The site on Toxin ParE1/3/4 from Hyphomicrobiales posed a mixed chemical problem. It combined nonpolar helical surfaces, a loop with exposed backbone groups, and positively charged side chains nearby. A binder had to cover the greasy parts without leaving the polar ones buried and unpaired. All structures and binding effects described here, however plausible, were computed rather than measured.

Target sequence: MRHIRWSTAAEADFDEIITFIAAANHVAAEKIEQLIEDRVDRLRDFPNLGRIGKPENTRELLIIGTPYFAVYILDSDPLVLRILHGAQRWPPTDPE

Starting nanobody (VHH) sequence: EVQLVESGGGLVQAGGSLRLSCVASGINIKGHFMAWYRQPPGNERDWVATIVGDFAMYADSVKGRFTVSRDNAKNTLYLQMNSLEPEDTATYYCWDNDSDIWGQGTLVTVSS

Computed backbone of the complex, before any changes:
Amino acid sequence: MRHIRWSTAAEADFDEIITFIAAANHVAAEKIEQLIEDRVDRLRDFPNLGRIGKPENTRELLIIGTPYFAVYILDSDPLVLRILHGAQRWPPTDPE
Amino acid sequence: EVQLVESGGGLVQAGGSLRLSCVASGINIKGHFMAWYRQPPGNERDWVATIVGDFAMYADSVKGRFTVSRDNAKNTLYLQMNSLEPEDTATYYCWDNDSDIWGQGTLVTVSS
């Protein structure tokens, strides 16, 4: 069974998103947090679920119901690199 | 069987308004995490708005012009679209998180 790994940047992205939503509505933040976690967890069984990304060897998993997407790579296990808003620039000129 | 059926689309002139409906059957949508998406011709499906209980958020391109709402008595999700622009032309879909079901879509065409 595959194990989902999260980069430090992806964890920070996720925390920022949830903190932003929670400032307006804690219940919405909890539901969106669970949605993102559930969608990323699908990569355990379906690692090719995301579309081919722009940087070589990356994939992008759209988080349906939100404007966000997960950028990940397939090493031996999926590694989530970022959680980005669809309006954010990607790939960035100044990566975090 | 869970179904979502969108309606209210059509041809409208720029500056006009439309209200889309998404009627749910087989589930009660009260408080549900739901969204509106749109697919412009020849493009991918884009996020428009999300509603979770009383909380709503909107894509920047529609903020201030579109309002998502829910009528629990009619088990219906609405998208009020005002000040329509040709760039709003798309097939609009509703989606429900709990059932993970999409509607069939309703076409909105905004002429200049």
């Amino acid at each position: 069974m595959r194990h989902i790994r999260w980069s430090t940047a992806a964890e920070a992205d996720f925390d920022e998103i949830i903190t932003f939503i929670a400032a307006a509505n804690h219940v919405a933040a909890e539901k969106i947090e669970q949605l993102i976690e559930d969608r990323v967890d699908r990569l355990r069984d379906f690692p090719n679920l995301g579309r081919i990304g722009k940087p070589e060897n990356t994939r992008e998993l759209l988080i349906i119901g939100t404007p966000y997407f997960a950028v990940y790579i397939l090493d031996s296990d999926p590694l989530v690199l970022r959680i980005l808003h669809g309006a954010q620039r990607w790939p960035p000129t100044d990566p975090e | 069987e869970v179904q979502l059926v969108e309606s209210g689309g059509g041809l409208v002139q720029a500056g006009g308004s439309l209200r889309l409906s998404c009627v749910a059957s087989g589930i009660n949508i009260k408080g549900h995490f739901m969204a509106w998406y749109r697919q412009p011709p020849g493009n991918e499906r884009d996020w428009v708005a999300t509603i979770v209980g009383d909380f709503a958020m909107y894509a920047d391109s529609v903020k201030g012009r579109f309002t998502v709402s829910r009528d629990n008595a009619k088990n219906t999700l609405y998208l009020q679209m005002n000040s329509l622009e040709p760039e709003d032309t798309a097939t609009y879909y509703c989606w429900d998180n709990d059932s993970d079901i999409w509607g069939q879509g309703t076409l909105v065409t905004v002429s200049s």

Residues are numbered sequentially along each chain, without an antibody scheme. In the starting model, the binder's F55 and V52 in CDR2 lay against the target's helical surface around A28, while F33 in CDR1 reached from a helix to the target's I64–P67 loop. Framework residues and W95 in CDR3 covered that loop. Every mutation was made in the binder, on the best design so far.

The first mutant, V52R with F55L, gave a large predicted loss. V52 had touched the target's A28 and K31, and F55 its I21, A24, N25 and A28, but the mutant could not be placed reliably. Arginine beside a target lysine may have been unfavorable, as may losing the ring.

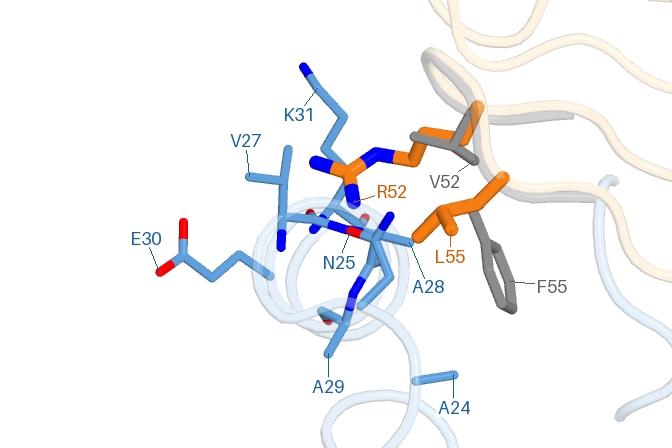
V52R and F55L laid onto the earlier pose near target A24, A28 and K31, with old side chains gray, new ones orange and target residues blue. Dashes in these pictures mark polar contacts in a single prediction; the description keeps to bonds found in a majority of the models.

With F55M alone, predicted affinity was far lower. No dependable binding mode emerged. Methionine is hydrophobic but flexible, and presumably could not replace a flat ring across the target's I21–A28 patch.

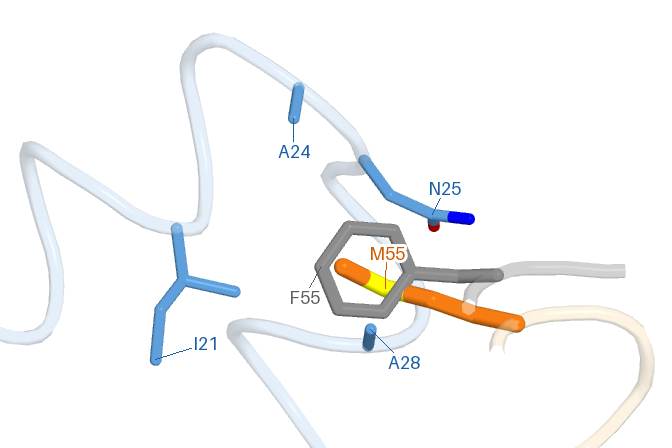
F55M beside target I21, A24, N25 and A28.

W95Y with D100E, both in CDR3, produced a large predicted gain. Y95 kept the tryptophan's contacts with target I64 and G65. D100 had only grazed the target's R42, whereas E100, one methylene longer, formed salt bridges with R39 and R42. The binder's F33, A35 and N97 also picked up packing. Longer reach was a plausible cause, though neither mutation was tested alone. Both were carried forward.

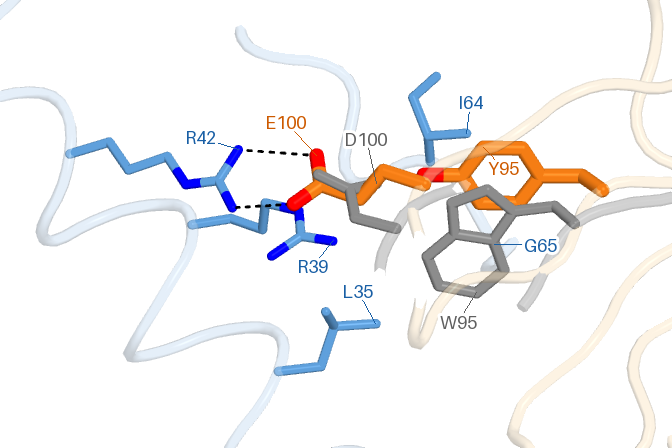
W95Y and D100E with target R39, R42, I64 and G65.

Computed binding went down sharply for F33L with A35E. F33 had spanned target K31, I32, L35, G65 and T66, and the binder's A35 had sat against G65. The mutant's placement was uncertain, but a carboxylate in that close space was probably hard to accommodate.

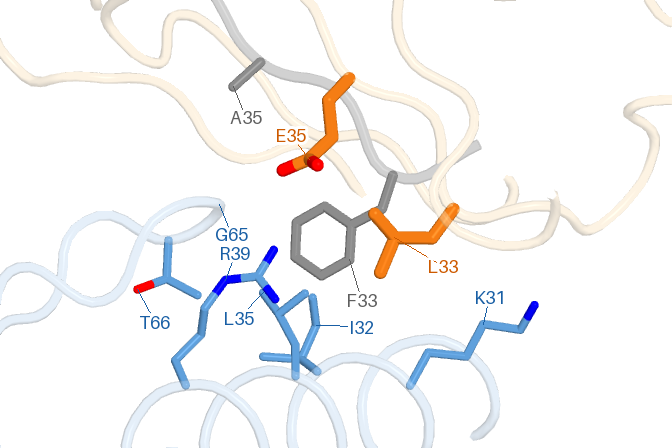
F33L and A35E near target K31, L35 and G65.

A35K with N97S scored far below the best design so far. N97 had rested on target L35 and hydrogen-bonded to R39, and no trustworthy pose showed what replaced this. Lysine may have crowded the target loop, although the pair left the cause open.

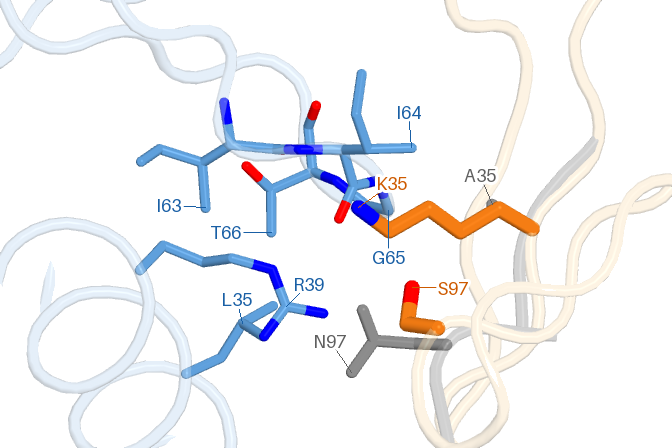
A35K and N97S laid onto the earlier pose near target L35, R39 and G65.

The predicted effect of V52D was strongly negative. Valine had nestled among target A28, K31 and I32, and the aspartate mutant found no convincing fit. Despite the nearby lysine, stripping water from a charge in this largely nonpolar spot probably cost too much.

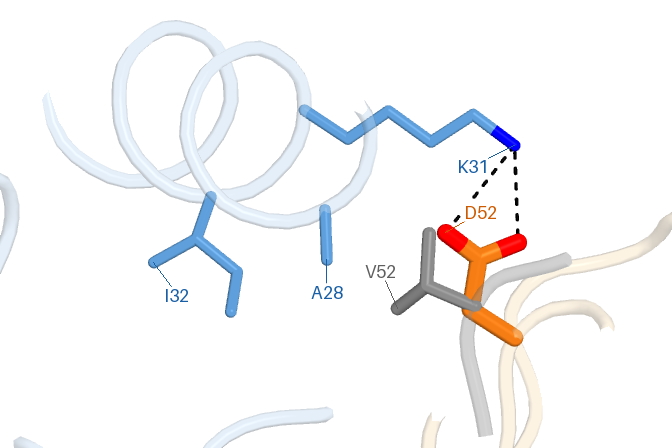
V52D beside target A28, K31 and I32.

F55V with Y95R brought a large predicted loss. V55 held target I21 and A28 but lost A24 and N25, while R95 made no lasting contact where tyrosine had covered I64 and G65. The binder shifted, trading some loop contacts for others, which suggested that one or both rings had helped seat it.

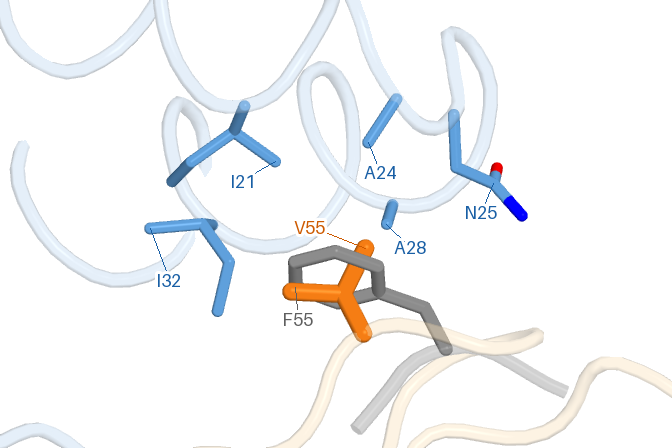
F55V with target I21, A24, N25 and A28.

Predicted affinity was also much lower for F55K with E100I. The model could not settle on a complex. The pair removed both the ring on the target's I21–A28 patch and the charge facing its R39 and R42, and either might have mattered.

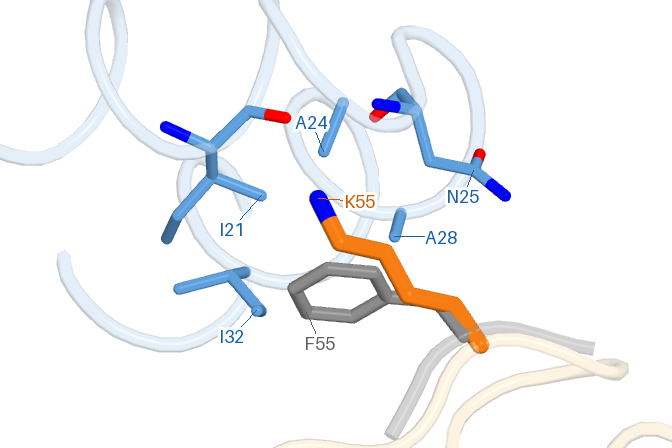
F55K laid onto the earlier pose near target I21, A24 and A28.

For N97A with E100F, computed binding went down. Neither new side chain stayed in touch with the target. The contacts of N97 with target L35 and R39 disappeared along with the E100 salt bridges, so nonpolar groups seemed poor partners for this basic region.

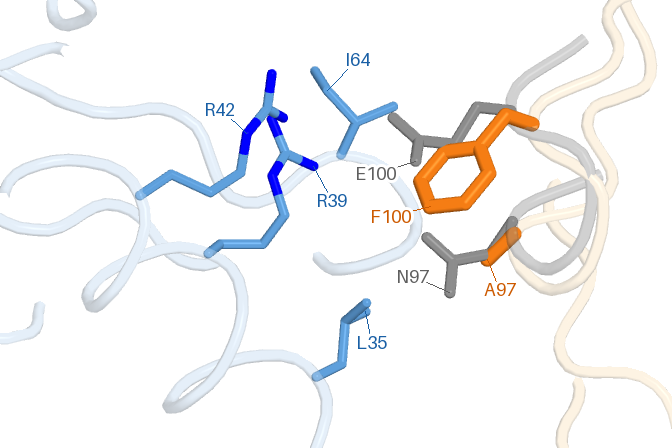
N97A and E100F near target L35, R39 and R42.

F33Y with Y95I had a strongly negative predicted effect. Both original rings had touched target G65, and the mutant lacked a reliable pose. The added hydroxyl may have lacked room, or branched isoleucine may have covered the loop poorly.

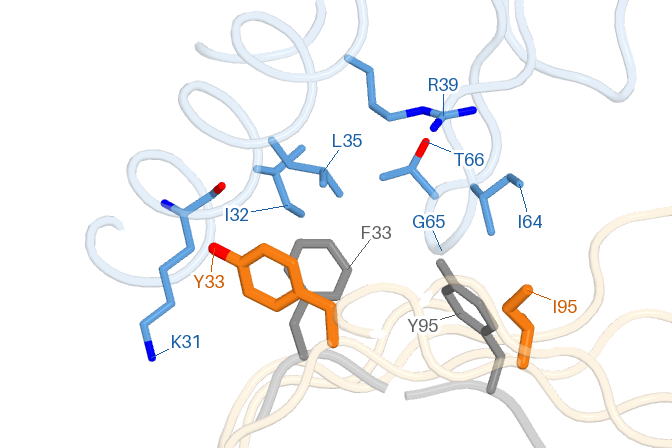
F33Y and Y95I with target L35, I64, G65 and T66.

F33I with E100D scored below the best design so far. I33 retained only target K31 and L35 from the phenylalanine's footprint, and D100 failed to hold the arginines, consistent with aspartate being too short. The binder's N97 swapped its hydrogen bond to target R39 for one to the I64 backbone, and its E44 lost a salt bridge to target R51.

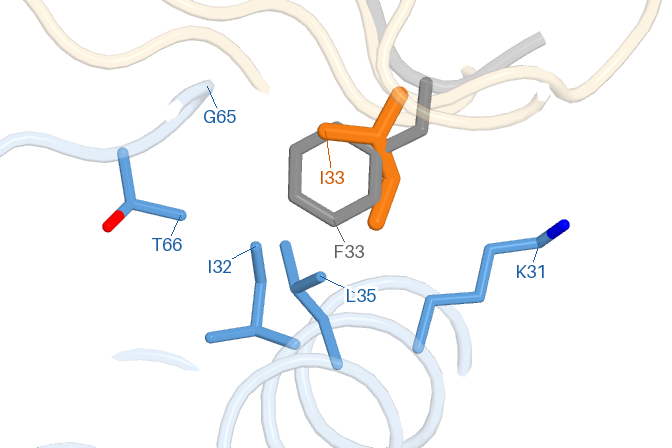
F33I beside target K31, I32 and L35.

A large predicted loss followed F33V with F55I. V33 touched only target I32, I55 no longer reached target I21, and the binder's Y37 lost a hydrogen bond to the target's T66 backbone. Shrinking both side chains probably left the interface underfilled.

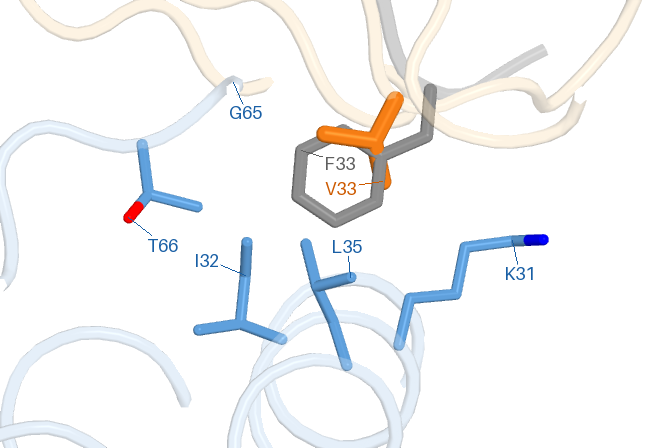
F33V with target K31, I32, L35 and G65.

With F33I and F55Y together, predicted affinity was higher. I33 again touched only target K31 and L35, while Y55 kept the whole I21, A24, N25 and A28 patch. These contacts did not explain the gain, and neither mutation could take sole credit. Both were kept, and the result hinted that E100D had driven the earlier loss with F33I.

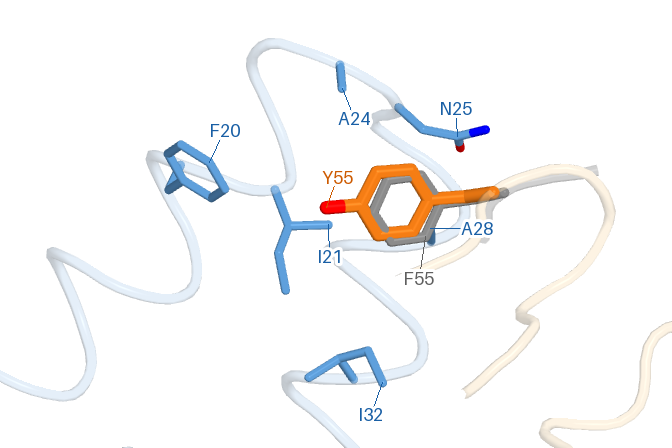
F55Y with target F20, I21, A24, N25 and A28.

Y55M gave a predicted loss. Methionine still touched target I21, N25 and A28 but missed A24, and a new hydrogen bond from the binder's N97 to the target's I64 backbone did not compensate. As with F55M, a ring appeared to cover this surface better.

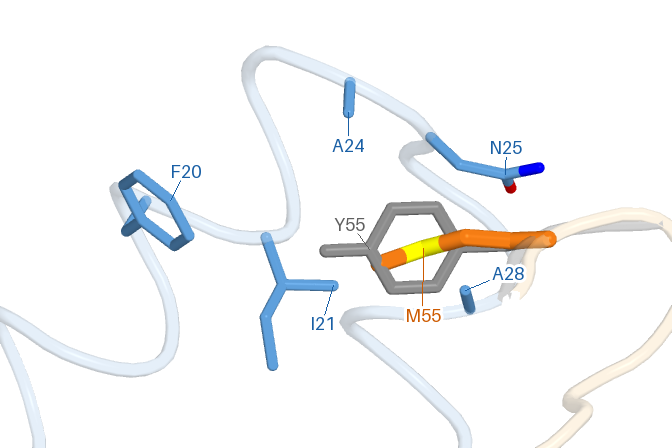
Y55M beside target I21, A24, N25 and A28.

Y55I with N97F scored far below the best design so far. No credible complex was obtained. The pair removed the ring from the target's I21–A28 patch and put a bulky group, unable to hydrogen-bond, beside its R39, so either could have been responsible.

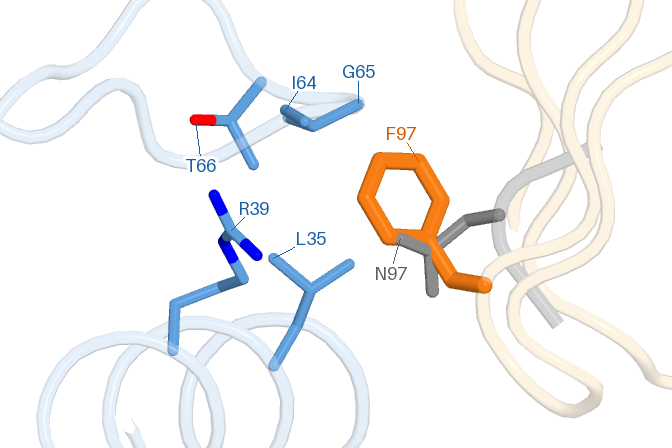
N97F near target L35, R39 and I64.

For N97S alone, computed binding went up. Serine kept the contact with target L35, hydrogen-bonded to R39 through its own backbone, and added a hydrogen bond to the target's I64 backbone. The binder's I33 now reached target I32, and E100 packed against R39. A smaller polar residue seemingly let the surfaces settle closer, and it was carried forward. This also pointed to A35K in the earlier paired loss, although the background had differed.

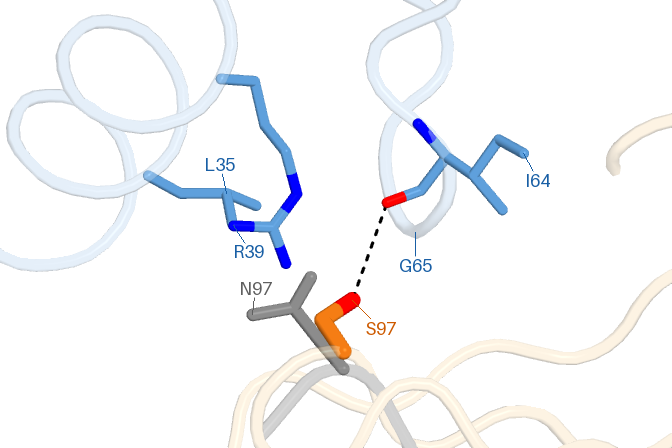
N97S with target L35, R39, I64 and G65.

The predicted effect of V52A with Y95L was negative. A52 kept target A28 and I32 but lost K31, and L95 kept target I64 but lost G65. Both remained nonpolar, so reduced coverage was the likely cost.

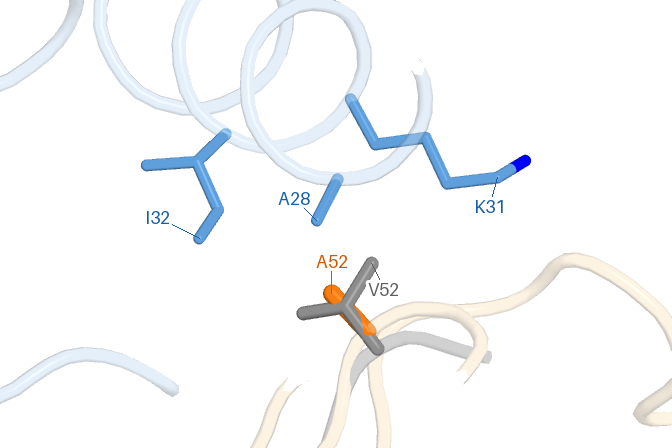
V52A beside target A28, K31 and I32.

The best design overall was the N97S mutant, which carried F33I, F55Y, W95Y, N97S and D100E. Its modelled interface was confident, and its predicted affinity was far higher than at the start.

Final sequence: EVQLVESGGGLVQAGGSLRLSCVASGINIKGHIMAWYRQPPGNERDWVATIVGDYAMYADSVKGRFTVSRDNAKNTLYLQMNSLEPEDTATYYCYDSDSEIWGQGTLVTVSS

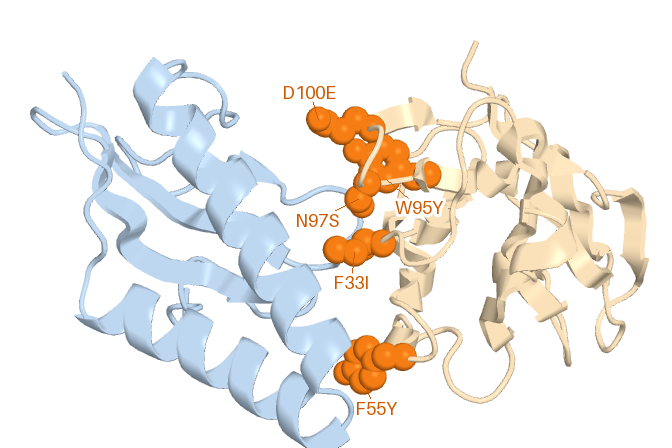
The final complex, with the target pale blue, the binder pale orange and side chains that differ from the start as orange spheres.

On the target's helical face, the predictions favored an aromatic ring at binder position 55, valine at 52, and a sizeable hydrophobic residue at 33, where isoleucine served alongside Y55. Against the target's I64–P67 loop, they favored tyrosine at binder position 95 and alanine at 35. The binder's unmutated Y37, W47 and W102 also covered that loop, with Y37 and T50 hydrogen-bonding to the target's G65 backbone. Near the target's R39 and R42, they favored a small polar serine at binder position 97 and the reach of glutamate at 100.

The changes to avoid were non-aromatic residues at binder positions 55 and 95, charges at 35 and 52, and a shorter or uncharged side chain at 100. The evidence was firmest for 52 and 55, since the other warnings rested on paired mutations.